A nanobody against a NIL domain-containing protein

A tyrosine in a loop is the landmark of this site on the NIL domain-containing protein from an unclassified Sphingopyxis, and nearby strands and a helix complete the surface. Every structure and binding effect described here was computed, not measured.

Target sequence: MTRQFRIVAYPDPQTLPRIIGVFAQRSLIPATLAARLCDGMVQIEVGFDDLDPATAAIVTAKLHEAVLVASARCDVIENAEDGCGAPATPTAAAA

Starting nanobody: QVQLQESGGGLVQPGGSLRLSCAASGSTSGINAMGWYRQAPGKQRELVAAINRKGSTDYADSVKGRFTISRDNAKNTVYLQMNSLKPEDTAVYYCTAVQKTEWTPYWGQGTQVTVSS

Backbone model:
């Protein structure tokens, strides 16, 4: 199971460095990273192959403290092999 | 659902001041981030200022030192104090709000600010 952070952030030159810094400060190495500017906001996806739920919750809370981060959540996605393979397809896991 | 209502726009001379307000209503308990964007005619929409629930702020370089964003969490209202206004600040100003775990932001209808001599 791959976990993916889905982050909506403000478009600022420091946005990506600061977000990636949250993961780096916890010694986490993303398996995948994607960012796109969409309709005035930066949409960022950061994937991990093996990330325990407790760590995911801590990182999510830390992301919410950053001024440039407007929202953050961590989802489980299916069909992810690893960061070196084909692009992952997000799972609609909301209940 | 969240609804955003902007106010405070208008016509002002260069060097003047305006204060914009944006009140959020509806399902507001989950709002983390609020901010202001602007869009001038023929230009892309750009971030002006942002503020989170704890009061941390960020500003575009073009407005730094002239604009101040602030927030009243009890009223779910964000303000933009605009001082030393210049003709290049002329734009429609949009309020935005983002819920803590949502992918899609809410946008206001916009308020016109015109700075002309």
């Amino acid at each position: 199971m791959t976990r993916q952070f889905r982050i909506v952030a403000y478009p600022d030159p420091q946005t990506l460095p600061r977000i990636i810094g949250v993961f780096a400060q916890r010694s986490l190495i993303p398996a995948t990273l994607a960012a796109r500017l969409c309709d005035g906001m930066v949409q960022i996806e950061v994937g991990f192959d093996d990330l325990d739920p407790a760590t995911a919750a801590i990182v999510t809370a830390k992301l919410h403290e950053a001024v440039l981060v407007a929202s953050a959540r961590c989802d489980v996605i299916e069909n992810a092999e690893d960061g070196c393979g084909a692009p992952a397809t997000p799972t609609a896991a909301a209940a | 659902q969240v609804q955003l209502q902007e106010s405070g726009g208008g016509l002002v001379q260069p060097g003047g001041s305006l204060r914009l307000s944006c009140a959020a209503s509806g399902s507001t308990s989950g709002i983390n981030a609020m901010g202001w964007y602007r869009q001038a005619p023929g230009k892309q929409r750009e971030l002006v200022a942002a503020i989170n629930r704890k009061g941390s702020t960020d500003y575009a370089d073009s407005v730094k030192g002239r604009f101040t964003i602030s927030r009243d969490n009890a009223k779910n209202t964000v303000y933009l104090q605009m001082n030393s206004l210049k003709p290049e600040d002329t734009a429609v100003y949009y309020c935005t709000a983002v819920q803590k775990t949502e992918w899609t932001p809410y946008w206001g209808q916009g308020t016109q600010v015109t700075v002309s001599s």

Numbering runs sequentially along each chain. In the starting model, the binder's Ala33, Tyr37, Leu47 and Ala50 surrounded the target's Tyr10, while the CDR3 loop lay along target residues 70 to 73. Each mutant was compared with the baseline, the best design so far. Replacements are always in the binder, and the residues they touch belong to the target.

The first mutant was D58Y/T101Y. Asp58 in CDR2 had rested on the target's Val67 and Leu68, close to Asp12, and Thr101 in CDR3 on Arg73. Predicted binding improved, and this became the baseline. Tyr58 kept those contacts and hydrogen-bonded to Asp12, while Tyr101 reached His64 and made a backbone hydrogen bond to Arg73. Relief of repulsion between the aspartates probably helped, though neither replacement was tested alone.

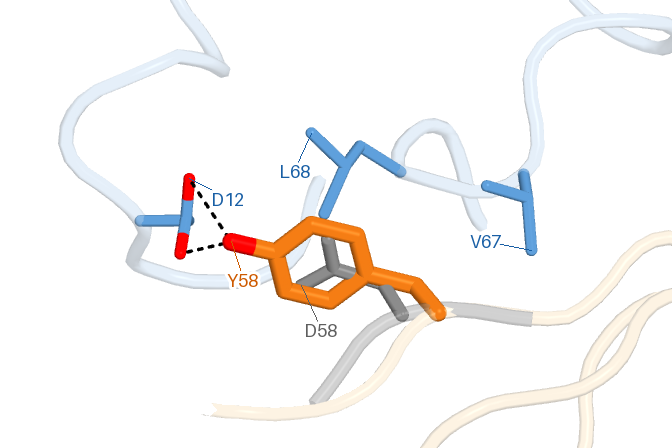
D58Y beside target Asp12, Val67 and Leu68, with the old side chain gray, the new one orange and target residues blue. These views use one predicted model apiece and draw its polar contacts as dashes; only those that persist from model to model count as bonds in the text.

V98T/P105V changed CDR3 residues touching the target's Ala70 and Met41, respectively. The computed comparison with the baseline was a tie. Both kept their partners, suggesting that similarly sized side chains were tolerated.

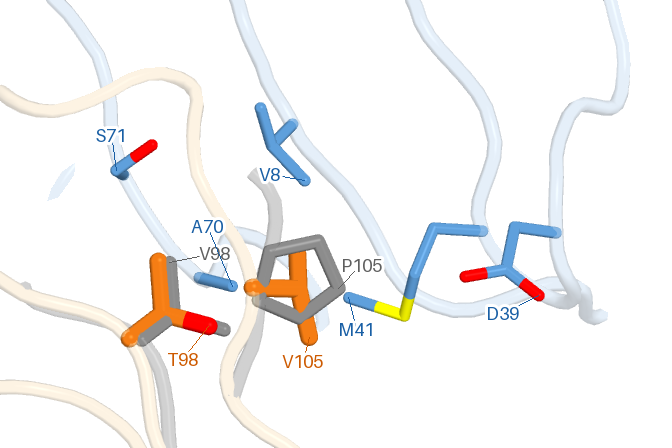
V98T/P105V near target Val8, Met41 and Ala70.

In N32M/W103Y, Asn32 of CDR1 had hydrogen-bonded to the target's Ala70 backbone, and Trp103 of CDR3 had covered Arg6, Val8, Gln43 and Glu45. The pair seemed not to matter for predicted binding. Met32 lay against His64 and Ser71, and Tyr103 hydrogen-bonded to Glu45 instead of Gln43, perhaps an even trade.

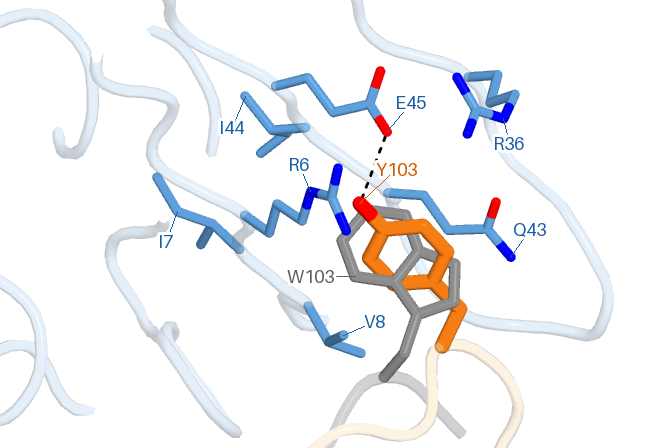
W103Y with target Arg6, Val8, Gln43 and Glu45.

V98Y enlarged the valine resting on the target's Ala70. The calculation suggested poorer binding. Tyr98 also reached Val8 and Met41, but the binder's Tyr37, Tyr58 and Pro105 each lost a contact. The ring probably fitted awkwardly in this pose.

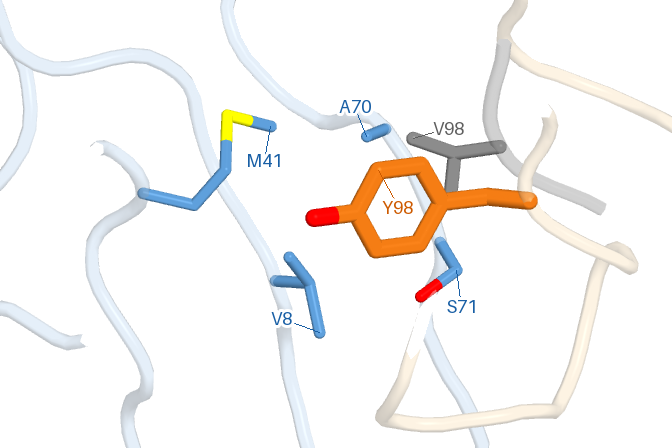
V98Y among target Val8, Met41, Ala70 and Ser71.

A33D/N52L/T57V/Y101M spanned all three loops. Ala33 had touched the target's Tyr10 and Ala70, Asn52 and Thr57 had grazed Val67, and Tyr101 had met His64 and Arg73. Once these replacements were made, the modelled interaction was severely undermined. No reliable pose emerged, though burying a charge at position 33 was a plausible cause.

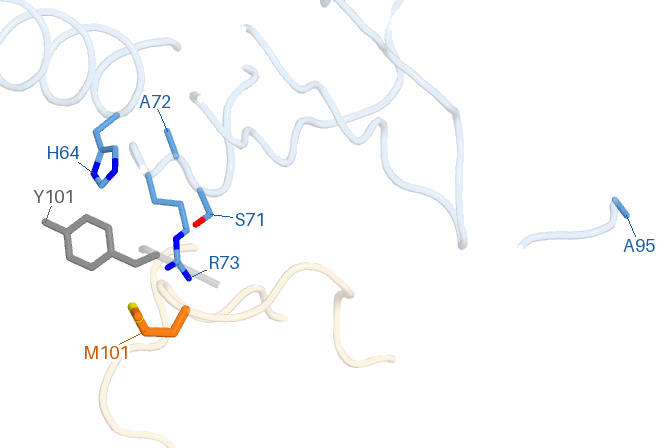
Y101M near target His64 and Arg73.

K100S/P105K replaced CDR3 residues lying on the target's His64 and Met41. It was predicted to reduce affinity sharply. The binder could not be placed with confidence, but serine may have been too short, or lysine unsuited to a nonpolar neighbour.

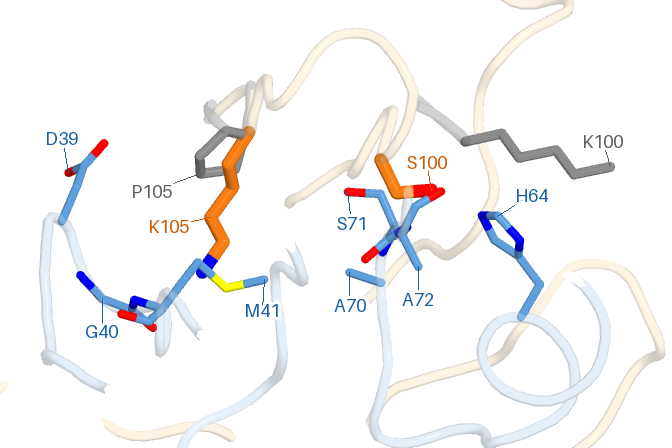
K100S/P105K laid onto the earlier pose, with target Met41 and His64.

N32I/V98R/Y101L/E102W altered residues facing the target's Ala70, Ser71 and Arg73. Computed binding deteriorated greatly, leaving no dependable contacts to inspect. Arginine in the largely nonpolar surroundings of position 98 was one suspect.

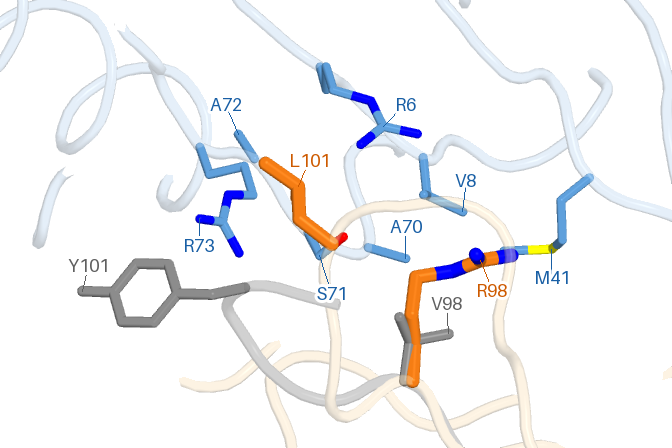
V98R/Y101L laid onto the earlier pose, with target Val8, Met41, Ala70 and Arg73.

K54R replaced the CDR2 lysine that formed a salt bridge with the target's Glu65. Neither mutant nor baseline had a predicted advantage. Arginine kept the bridge, presumably doing the same job.

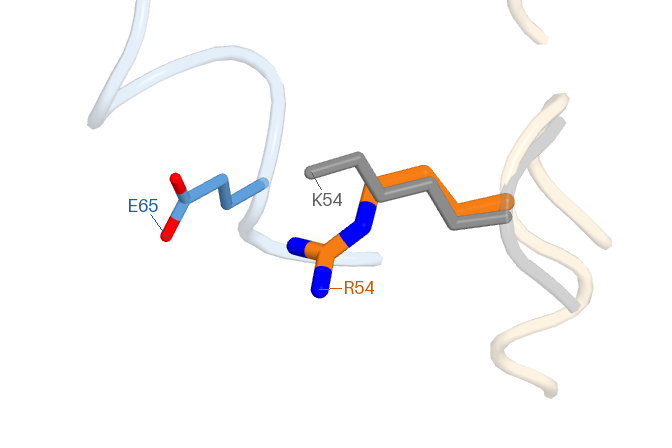
K54R beside target Glu65.

In G35S/N52T/Y58L/T96W, Gly35 and Thr96 had brushed the target's Tyr10, Asn52 had skirted residues 64 to 67, and Tyr58 had bonded to Asp12. The set seemed to hurt modelled binding. Ser35, Leu58 and Trp96 all pressed on Tyr10, and Thr52 on Val67, but the Asp12 hydrogen bond vanished. Crowding around Tyr10 may have outweighed the added contact.

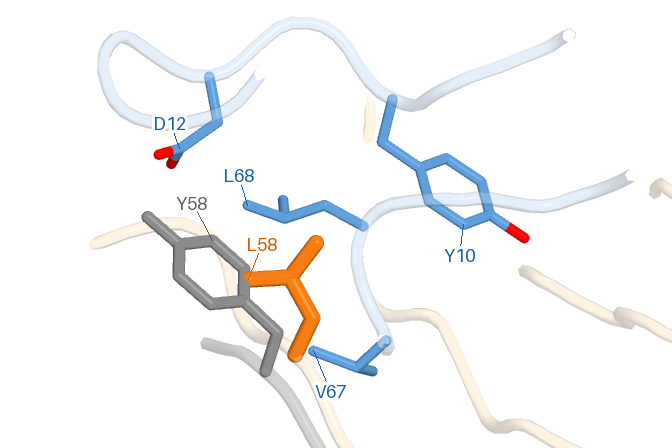
Y58L with target Tyr10, Asp12, Val67 and Leu68.

Y58F/T96R/E102K/P105I changed residues next to the target's Asp12, Tyr10, Ser71 and Met41, respectively. The prediction pointed to much poorer binding and gave no trustworthy pose. The lost hydroxyl or the added positive charge could have contributed.

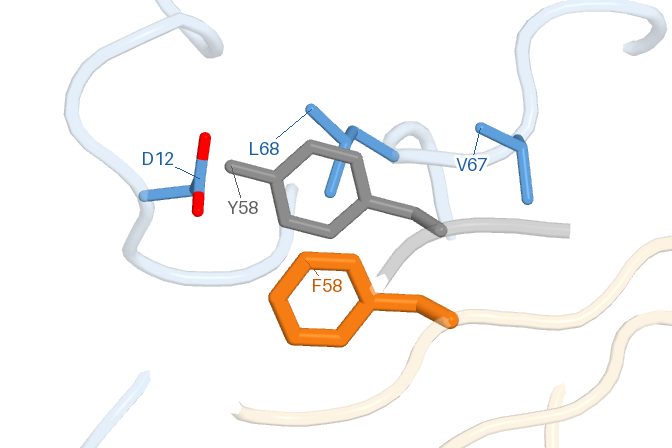
Y58F beside target Asp12, Val67 and Leu68.

A33Q lengthened the CDR1 alanine tucked against the target's Tyr10 and Ala70. With this replacement, the computed interaction was badly undermined. Gln33 kept both contacts and hydrogen-bonded to the backbone of Ala66, Val67 and Val69, so the contacts alone did not explain the result. The space probably suited only a small side chain.

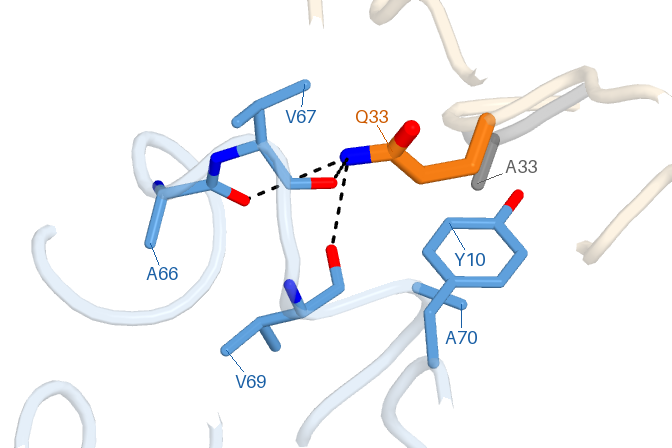
A33Q among target Tyr10, Ala66, Val67, Val69 and Ala70.

A33L/G35H/Y101R/E102S combined replacements beside the target's Tyr10 with others along Ser71 and Arg73. It was predicted to lower affinity drastically. The pose was uncertain, but excess bulk at position 33 would agree with the glutamine result.

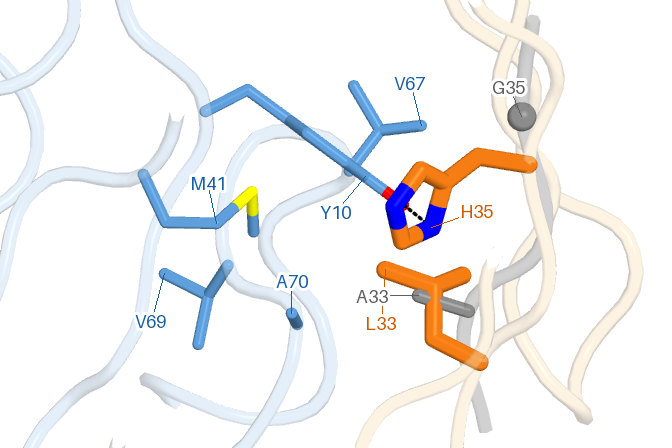
A33L/G35H near target Tyr10, Met41 and Ala70.

W103L shrank the tryptophan spread over the target's Arg6, Val8, Gln43 and Glu45. Predicted binding improved, making this the baseline. Leu103 held Arg6 and Val8 and reached Arg73, while the binder's Gln99 and Tyr101 gained backbone hydrogen bonds to target Ser71. The smaller, aliphatic side chain may have let CDR3 settle against the strand.

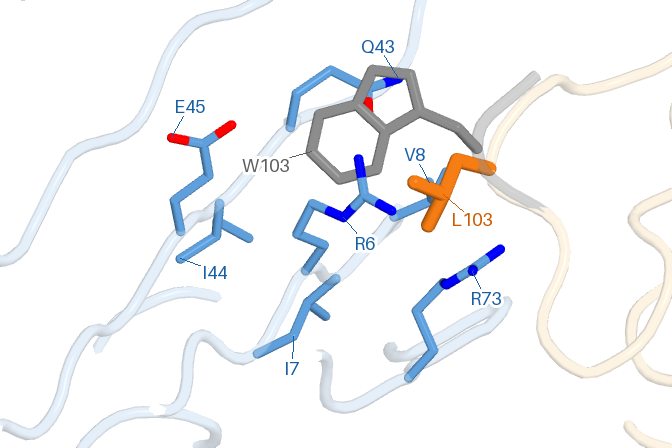
W103L with target Arg6, Val8, Gln43, Glu45 and Arg73.

In K54R/V98Y, Lys54 had by now no steady partner, and Val98 still touched the target's Ala70. The computed advantage went to the baseline. Arg54 bonded to the Glu65 backbone and Tyr98 spread onto Val8, Met41 and Ser71, but the binder's Ala33 and Tyr37 came away from target Tyr10. Again the ring seemed to disturb the fit.

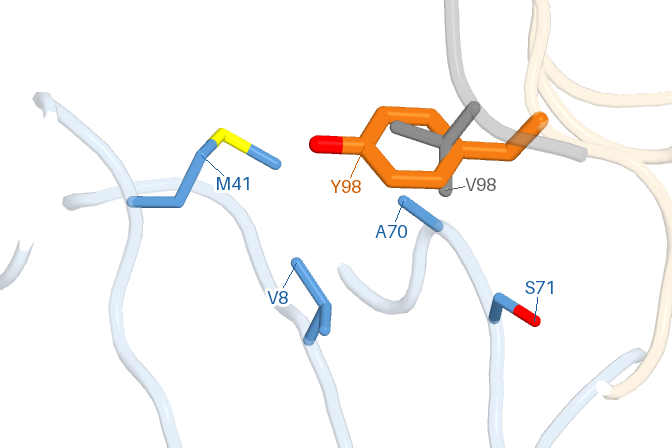
V98Y beside target Val8, Met41, Ala70 and Ser71.

In N32S/N52D/V98Y/Q99L, Asn32 and Val98 had contacted the target's Ala70, Asn52 had skimmed residues 64 to 67, and Gln99 had made a backbone bond to Ser71. The combination seemed to help predicted binding and became the baseline. Ser32 kept the Ala70 bond, Asp52 bonded to the Leu68 backbone, Tyr98 covered Val8, Met41 and Ala70, and Leu99 made little contact. The pose shifted, moving the binder's Tyr37 from target Tyr10 to Asp39. That shift may have made room for Tyr98, although no single replacement could be credited.

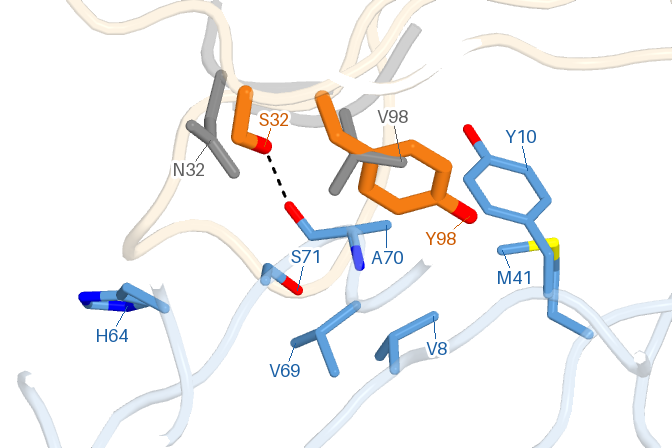
N32S/V98Y with target Val8, Tyr10, Met41 and Ala70.

In Y58D/L99V/Y101M/L103I, Tyr58 had rested on the target's Tyr10, Pro11 and Leu68, Leu99 lightly on Ala70 and Ser71, Tyr101 on His64, and Leu103 on Arg6, Val8 and Arg73. After these replacements, the modelled interaction was greatly weakened, with no credible pose. Losing both tyrosines was a possible reason.

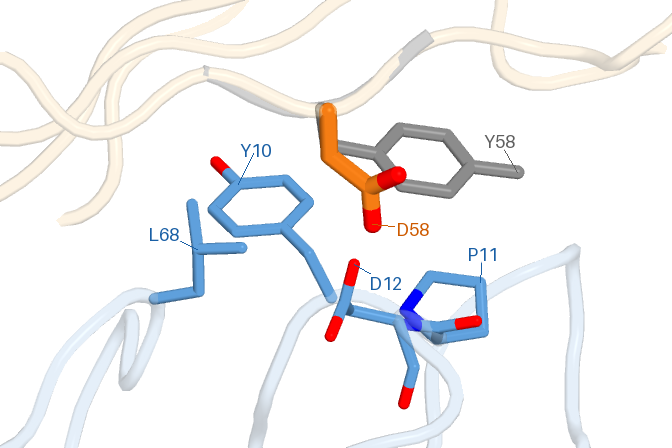
Y58D laid onto the earlier pose, with target Tyr10, Pro11, Asp12 and Leu68.

The best design overall carried N32S/N52D/D58Y/V98Y/Q99L/T101Y/W103L and was predicted to bind far better than the start, with a confidently modelled interface.

Final sequence: QVQLQESGGGLVQPGGSLRLSCAASGSTSGISAMGWYRQAPGKQRELVAAIDRKGSTYYADSVKGRFTISRDNAKNTVYLQMNSLKPEDTAVYYCTAYLKYELTPYWGQGTQVTVSS

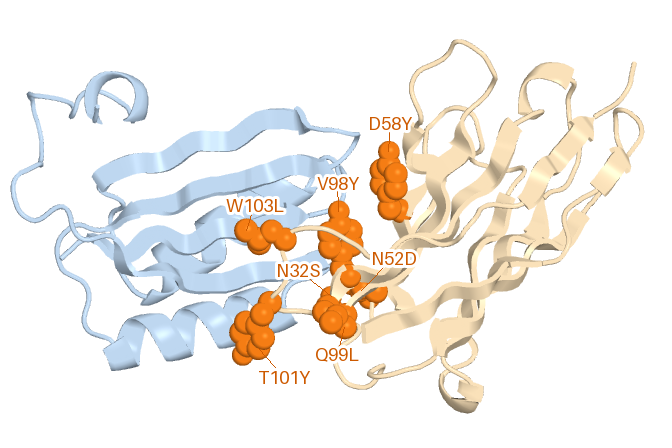
The final complex, with the target pale blue, the binder pale orange and side chains that differ from the start as orange spheres.

The predictions favored a binder that enclosed the target's Tyr10 with a small Ala33, nonpolar Leu47 and Ala50, and tyrosine at 58. They favored a CDR3 whose residues 100 to 102 made backbone hydrogen bonds to target residues 71 to 73, with Lys100 and Tyr101 against target His64 and leucine rather than an aromatic ring at 103. Polar support came from the binder's Ser32, Asp52 and Lys54, which bonded to target backbone, and from its Tyr37 and Arg45 at target Asp39.

The predictions argued against enlarging binder position 33 and, less certainly, against removing the tyrosines at 58 and 101 or putting positive charges at 96, 98, 102 or 105. Position 98 accepted valine or threonine, whereas tyrosine was favored only alongside the replacements at 32, 52 and 99, in a shifted pose.